Q: The target is an NAD(P)-binding protein from leotiomyceta, and the binder is a 78-residue minibinder. What are the two sequences, and where do they meet?
Target: MSPSIATLRTDVYGLVSPDALRGSLAGKVALVTGSSRGIGKHIARALAEAGASVAVTGRDEASVKSACADISQHQTPCAPFVADVLNERDLERLVKEVETQLGPIDILILNAGTNMFMPFHLHEADSWWHMMELNVRAPVALTRLVLPGMKQRNSGTILYISSRAALADLPWTTAYNCSKAALLRFAGSLSAELDFLQKRDGFEKNGIQIFSIHPGEINTDLHKTSKPENLRSDAPYVLELLEKLSANRPTFSPQLPAWSVVYLAAGKAPELRGQYVDCTRDLEETARNARASKC
Starting binder: GMTEAERETLHKAAEILFLYFMGTGEVSLDYPEQREIIEEIAEANGKTPEEVKQKILDYIRENADHVSPRGLAEVLSR

Computed backbone of the complex, before any changes:
Amino acid sequence: MSPSIATLRTDVYGLVSPDALRGSLAGKVALVTGSSRGIGKHIARALAEAGASVAVTGRDEASVKSACADISQHQTPCAPFVADVLNERDLERLVKEVETQLGPIDILILNAGTNMFMPFHLHEADSWWHMMELNVRAPVALTRLVLPGMKQRNSGTILYISSRAALADLPWTTAYNCSKAALLRFAGSLSAELDFLQKRDGFEKNGIQIFSIHPGEINTDLHKTSKPENLRSDAPYVLELLEKLSANRPTFSPQLPAWSVVYLAAGKAPELRGQYVDCTRDLEETARNARASKC
Amino acid sequence: GMTEAERETLHKAAEILFLYFMGTGEVSLDYPEQREIIEEIAEANGKTPEEVKQKILDYIRENADHVSPRGLAEVLSR
Repeated sequence: MSPSIATLRTDVYGLVSPDALRGSLAGKVALVTGSSRGIGKHIARALAEAGASVAVTGRDEASVKSACADISQHQTPCAPFVADVLNERDLERLVKEVETQLGPIDILILNAGTNMFMPFHLHEADSWWHMMELNVRAPVALTRLVLPGMKQRNSGTILYISSRAALADLPWTTAYNCSKAALLRFAGSLSAELDFLQKRDGFEKNGIQIFSIHPGEINTDLHKTSKPENLRSDAPYVLELLEKLSANRPTFSPQLPAWSVVYLAAGKAPELRGQYVDCTRDLEETARNARASKC
Repeated sequence: GMTEAERETLHKAAEILFLYFMGTGEVSLDYPEQREIIEEIAEANGKTPEEVKQKILDYIRENADHVSPRGLAEVLSR
């Protein structure tokens, strides 16, 4: 008989909480893409509150500086960096500047991304592929720049913000679903590859953690921008369904994915390395279920 | 037996319930529209609402690598 599905969580809890994780990332350097707003900002704040020096990034200088100022009001360390993740020169500069100013990157959170609700036949091809560029190509490119240092130190955490959509045939979001499935498979494949490479390079075991996560359905600016202006005119039935769905469900705290990221980055669930992790499910139970499966 | 029209209506209800589950990770009798759908499925299949919820959880657990609205609807129609 298969293990029960872990308990649903809508907010921080027990071991996945500020109180339990304060100081757990002391001395670490974290880079969080798309961290000037939304879930990325909450993740950056939680990492800083856990003791990490955090690079806050985004395209808009004012937004990045404002987010960093807000995070610093709680006497937590962060620094602002302006970059367009779709620009490879920006990514090269970003990594160099973060490492010069804060130190070698220990924690990389690939959060920048977008979604769009539109029936496939109405979704323009360039817009569809742009989502693949932002959600897949950009995080892979940044990983390529950061990973060599982590390999040399045999230490680090790389975490991709994926989605439950990676595993489900959800209508209206074909580009998003494909992009998040790609991240899930890339993370698992890279994790397996590193298990071979780090032992070949003389380490006792692979010290690099890689995760893909579902953060929960959080009401942020991404949620608002995923409904294009022409959705109501071109496909009103989609908008009507989305409004119905959002009115009849629990509210999820952005603190839940934020402190789940801290919990994972702190090494609290080594059993989950290389796997997809649903932050709306109790992580201690999830880790326990993973340990039982290996026996 | 159930007519083709009744079966189609039940399948559409199950597909909507799938979307609720994928949004939050659960379905709940606390929300009127979800309750109405769950009770409709339960009555059509001679089950309790709790049994319908359990069938959803079982489907998700057994198909964790790939789930779909149609897949859930097929399970709930049995």

A: The binder's first helix does much of the work. Its L19 and Y20 rest against the target's L245, M22 lies over R164, A168 and L170, and T24 meets R249, P250 and F252. On the second helix, E33 forms a salt bridge with the target's K244. Near the other end, the loop from H66 to S68, with P69 just after it, gathers around D169. The site is therefore mixed: greasy patches from leucines, alanine and prolines, with charges at R164, D169, K244, R249 and R281.

Q: How far can I trust what you say about each mutant?

A: Treat it as prediction. The structures and the outcomes both come from a structure prediction model's view of the interface, and no experiment has confirmed any of them.

Q: Start with R to L at position 61. R61 is on the third helix and rests against the target's I5. Should I expect this replacement to boost binding?

A: No, expect a decline; the mutant is predicted to be worse than the starting design, which stays the baseline. L61 loses I5 and only grazes the target's P3. Leucine is shorter than arginine and has no charge, so it probably reaches less of this edge of the target.

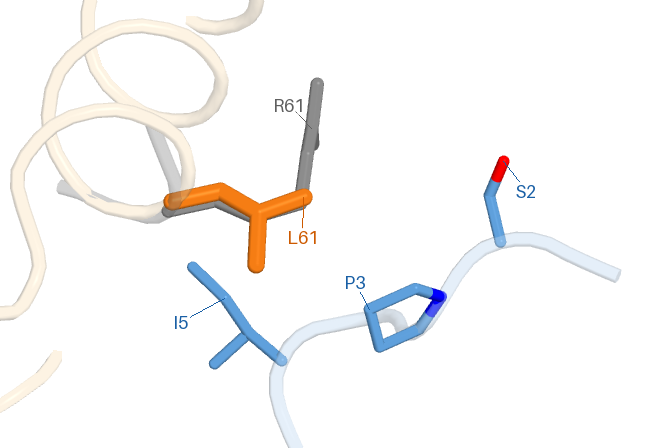
R to L at position 61, with the old side chain gray, the new one orange and the target's S2, P3 and I5 blue. In every panel, a dashed line is a polar contact in that particular model; the text follows the consensus of the predictions, so the two can differ.

Q: Next, a double mutant: F to Y at position 21 and E to L at position 33. F21 sits on the first helix, just grazing the target's R164 and R281, while E33 holds the salt bridge with K244. If both went into the binder, would the complex be more or less stable?

A: About equally stable, by prediction, so the baseline is unchanged. Y21 now rests against R164. L33 gives up the salt bridge but lies against K244 and N248, and that nonpolar contact may make up for the lost charge pairing. Because the two replacements came together, their separate effects can't be read.

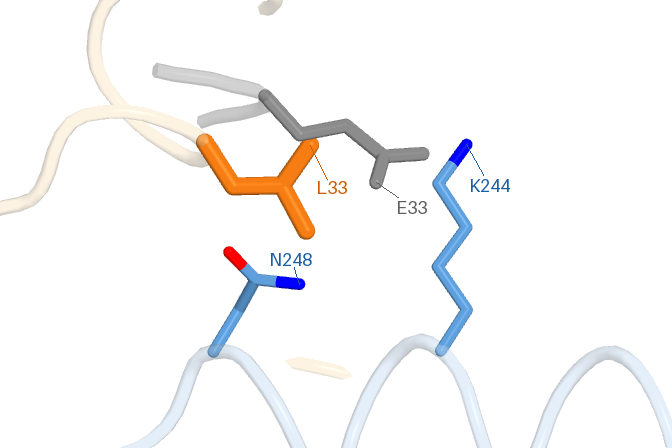
E to L at position 33, beside the target's K244 and N248.

Q: What about Y to F at position 20? Y20 is on the first helix, against the target's L245 and N248. Is binding impaired by this replacement?

A: No, it's predicted to be preserved, and the baseline stays as it was. F20 keeps L245 and swaps N248 for K244. The aromatic ring remains, and only the hydroxyl goes, so the ring probably supplies most of what this position offers.

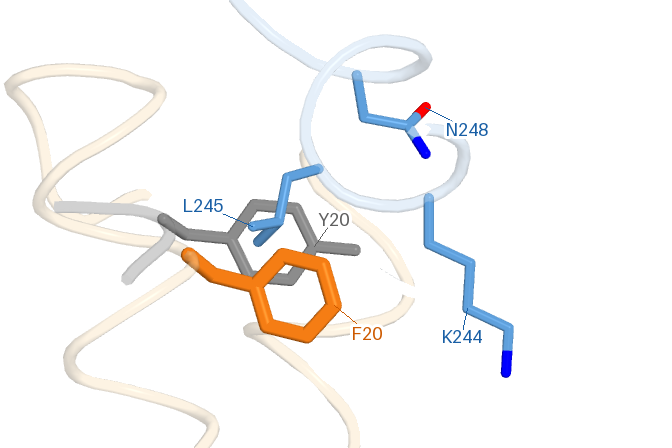
Y to F at position 20, near the target's K244, L245 and N248.

Q: Back to position 33, this time E to D. The baseline still has E33 paired with K244. If this replacement were made, would binding to the target suffer?

A: No, it would hold steady in the model's estimate, and the baseline keeps its glutamate. D33 has the same charge on a shorter side chain. It loses the salt bridge with K244 and hydrogen-bonds to N248 instead, which may balance the loss. Together with the leucine mutant, this suggests a tolerant position.

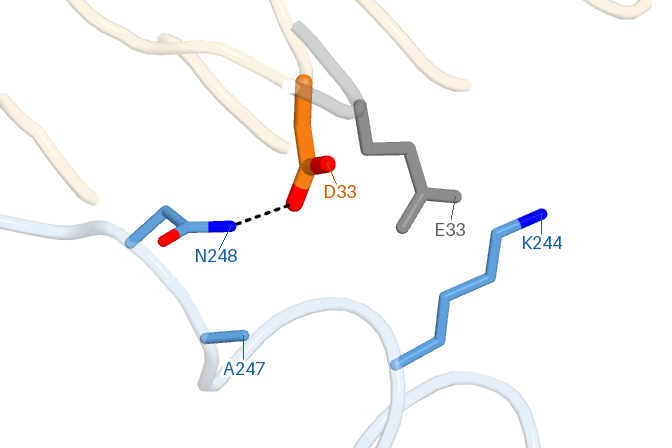
E to D at position 33, with the target's K244, A247 and N248.

Q: Now A to M at position 64, in the loop before the fourth helix. A64 only just reaches the target's L167. What happens to binding of the target when the binder carries it?

A: Binding probably deteriorates, so the baseline is kept. M64 still does no more than graze L167, and no other contact changes. The contacts don't explain the drop. The longer side chain may simply fit poorly in this loop.

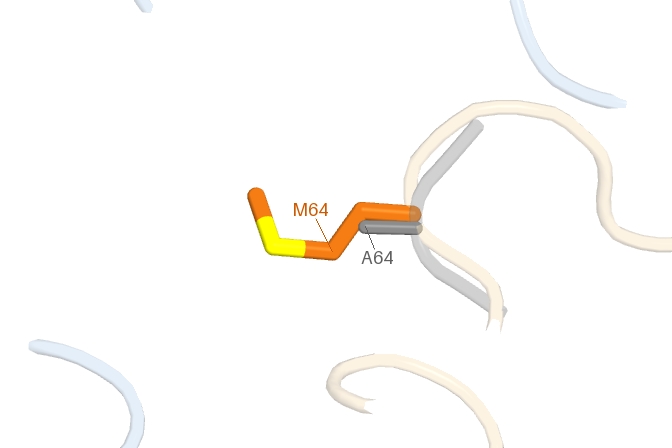
A to M at position 64, where no target residue is close enough to be drawn.

Q: Another double mutant: F to Y at position 21 again, now with V to T at position 67. V67 is in the loop, where its backbone hydrogen-bonds with the backbones of the target's L167 and D169 and its side chain rests on A168. Should I expect the pair to boost binding?

A: Yes, a boost is likely, and both replacements join the baseline. T67 keeps the backbone pairing, and its side chain adds a hydrogen bond to the backbone of L167, something valine cannot do. Y21 still only grazes R164 and R281. The new hydrogen bond is a plausible reason for the gain, but neither replacement was tested alone, so the credit stays shared.

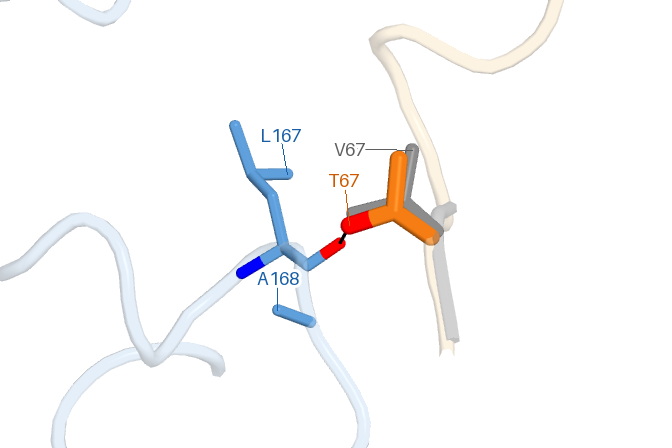
V to T at position 67, beside the target's L167 and A168.

Q: On that new baseline, take T to S at position 24, near the end of the first helix. T24 lies against the target's R249 and P250. If it went into the binder, would the complex be more or less stable?

A: More stable, the model predicts, and S24 is carried forward. S24 keeps R249 but lets go of P250. Nearby, Y20 regains N248, Y31 regains R249, and Y21 gains a hydrogen bond to R281. Serine is smaller than threonine, which may let its neighbors settle closer.

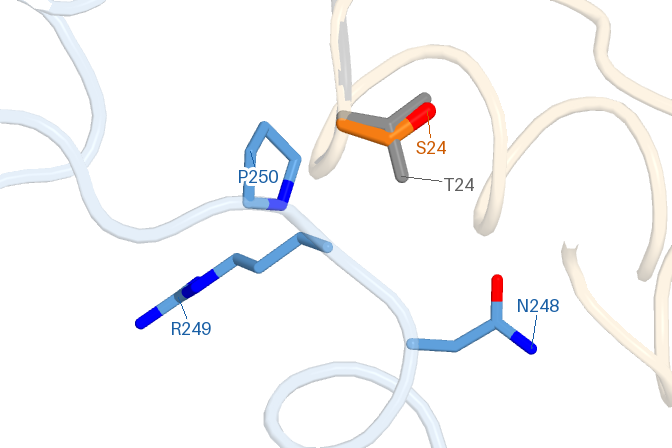
T to S at position 24, with the target's N248, R249 and P250.

Q: Then Y to F at position 31, in the loop after the first helix. Y31 touches the target's N248 and R249. Is binding impaired by this replacement?

A: Yes, impaired, by prediction, so Y31 stays in the baseline. F31 keeps both contacts and even adds P250, so the contacts don't account for the loss. What has gone is the hydroxyl, and in this polar neighborhood it may matter.

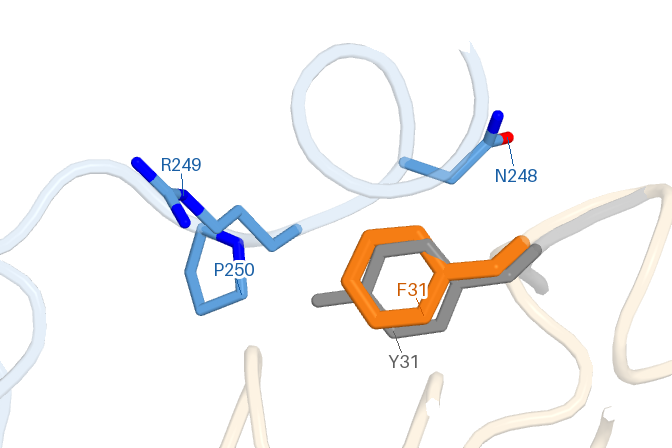
Y to F at position 31, near the target's N248, R249 and P250.

Q: What about Y to R at position 21? In the baseline, Y21 hydrogen-bonds to the target's R281. If this replacement were made, would binding to the target suffer?

A: Yes, binding would suffer badly in the prediction: the model no longer settles on a way for the two proteins to dock. The baseline keeps Y21. With R164 and R281 both close by, a third positive charge is probably repelled.

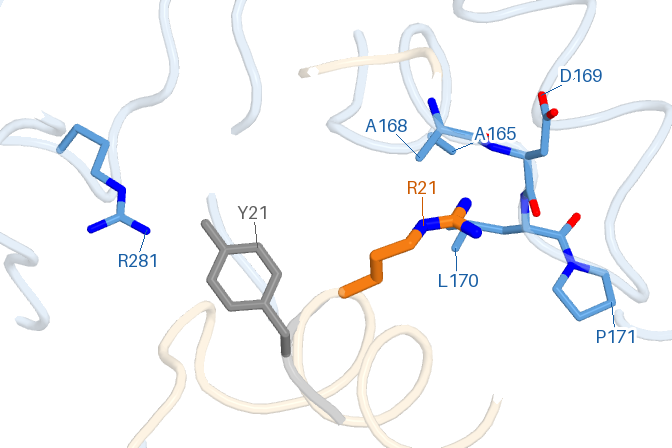
Y to R at position 21, laid onto the earlier design's pose, with the target's A165, A168, D169, L170, P171 and R281.

Q: And D to L at position 65, in the loop beside H66? D65 only brushes the target's L167. What happens to binding when the binder carries it?

A: Binding probably deteriorates sharply, again with no dependable docked arrangement, so D65 stays in the baseline. So slight a contact can't explain so large a loss. The aspartate may matter to the loop itself, but the prediction doesn't show that.

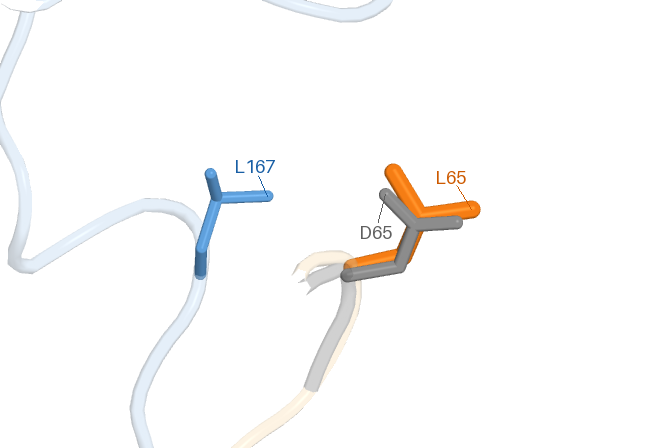
D to L at position 65, beside the target's L167.

Q: Next come two together: H to L at position 66 and P to Y at position 69. H66 hydrogen-bonds to the target's D169, and P69, at the start of the fourth helix, rests against the same residue. Should I expect this pair to boost binding?

A: No, expect a steep decline, by prediction; the baseline keeps H66 and P69. Y69 spreads over A168, D169, L170 and P171, but L66 has no lasting contact with the target. Leucine's side chain can't hydrogen-bond to D169, which may be part of the cost. The mutant doesn't show which replacement does more harm.

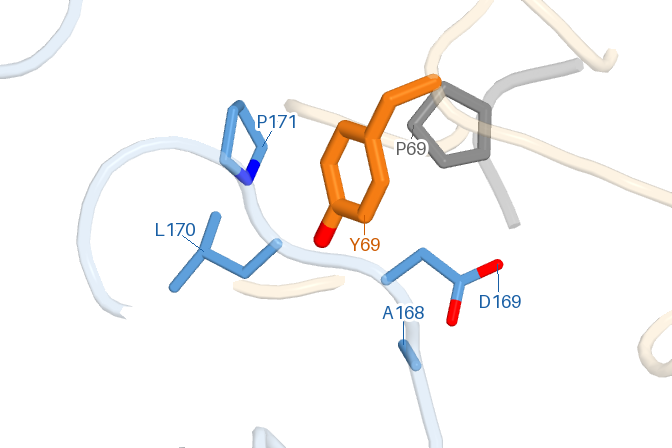
P to Y at position 69, with the target's A168, D169, L170 and P171.

Q: Then P to L at position 69 alone, with H66 kept. P69 still rests against D169. If it went into the binder, would the complex be more or less stable?

A: Less stable, the model predicts, and P69 remains in the baseline. L69 only skims D169, and the whole binder shifts on the target. E15 gains a salt bridge with K244, yet L19 loses P171 and Y20 loses L245. Leucine is more flexible than proline and may hold this end less firmly.

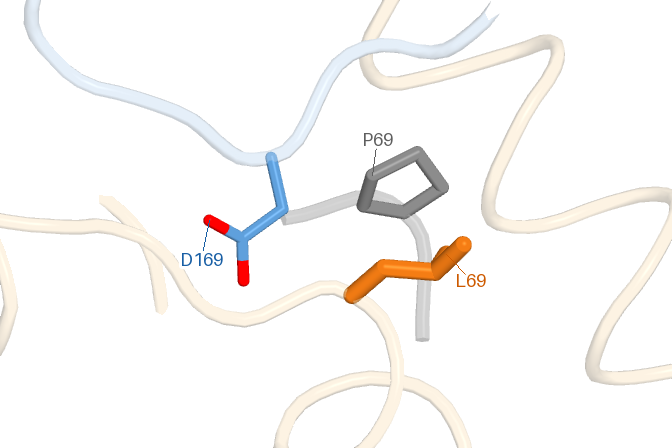
P to L at position 69, beside the target's D169.

Q: Now F to N at position 18, on the first helix. F18 rests against the target's A168. Is binding impaired by this replacement?

A: Not at all; it's predicted to be enhanced, and N18 joins the baseline. The binder takes up a shifted pose in which N18 meets L170 and L241, A14 reaches P171, and E15 forms a salt bridge with K244. There are costs: Y20 loses L245 and N248, and K12 comes near K244, positive beside positive. The new salt bridge may help outweigh them.

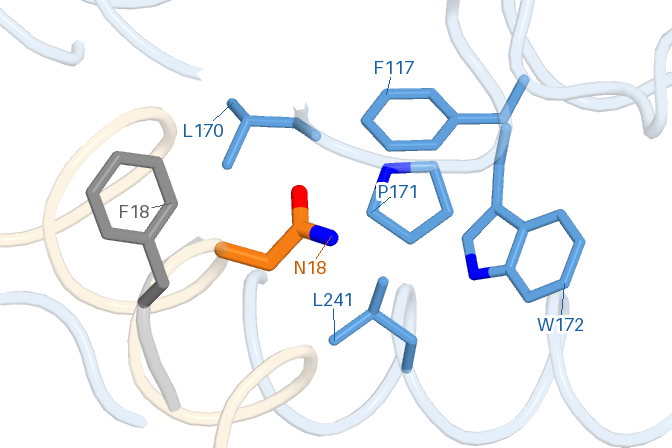
F to N at position 18, the old binder laid onto the new pose, with the target's F117, L170, P171, W172 and L241.

Q: Last, A to Q at position 14, also on the first helix. In the shifted pose, A14 rests against the target's P171. If this replacement were made, would binding to the target suffer?

A: Yes, and the predicted loss is large, so A14 stays. Q14 still touches P171, but N18 loses L170 and L19 loses L245. Glutamine is longer and more polar than alanine, and probably crowds a place that suits a small side chain.

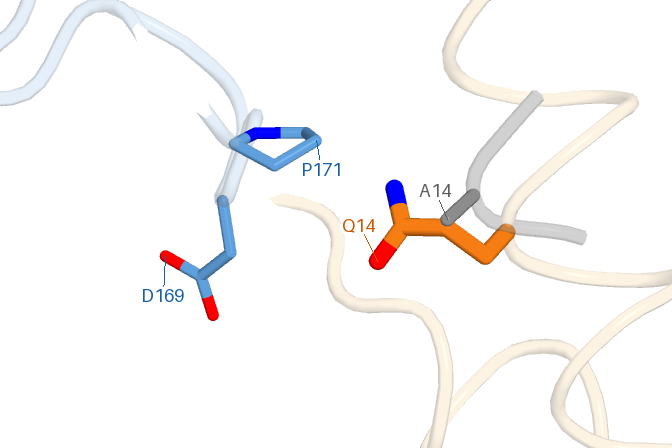
A to Q at position 14, near the target's D169 and P171.

Q: So which design comes out on top?

A: The baseline after asparagine went in at position 18. It differs from the start by N18, Y21, S24 and T67, and is predicted to bind far better than the starting design.
Final binder: GMTEAERETLHKAAEILNLYYMGSGEVSLDYPEQREIIEEIAEANGKTPEEVKQKILDYIRENADHTSPRGLAEVLSR

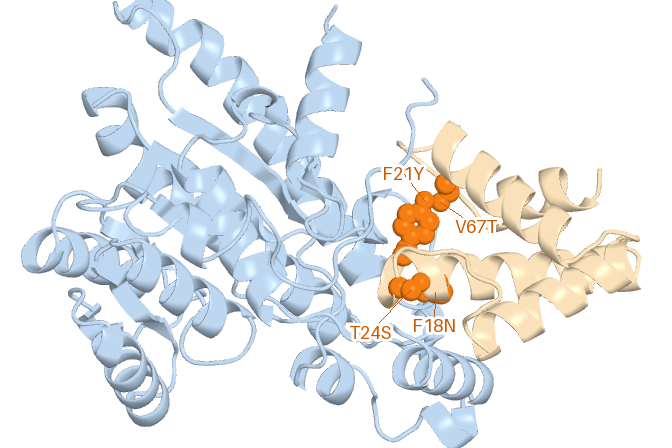
The whole final complex, with the target pale blue, the binder pale orange and the side chains that differ from the start as orange spheres.

Q: What does this target want from a binder?

A: The predictions favor a first helix that fits closely along the target's L170, P171, K244 and L245. That means a small alanine at 14, a glutamate at 15 to pair with K244, and asparagine rather than phenylalanine at 18. Position 20 accepts either tyrosine or phenylalanine. Position 21 suits an uncharged aromatic, and arginine there, close to R164 and R281, is best avoided. Serine is favored over threonine at 24, and tyrosine over phenylalanine at 31.

Around D169, the predictions favor keeping D65 and P69, and probably H66, though that last was only changed alongside P69. Threonine at 67 looks good, with the caveat that it arrived together with Y21. Alanine is preferred to methionine at 64, and arginine to leucine at 61. Position 33 is forgiving: glutamate and aspartate come out level, and so does leucine, though it was tried only with Y21.

The broader lesson is that touching more of the target isn't enough. F31 and Y69 both gained contacts in mutants that were predicted to be worse.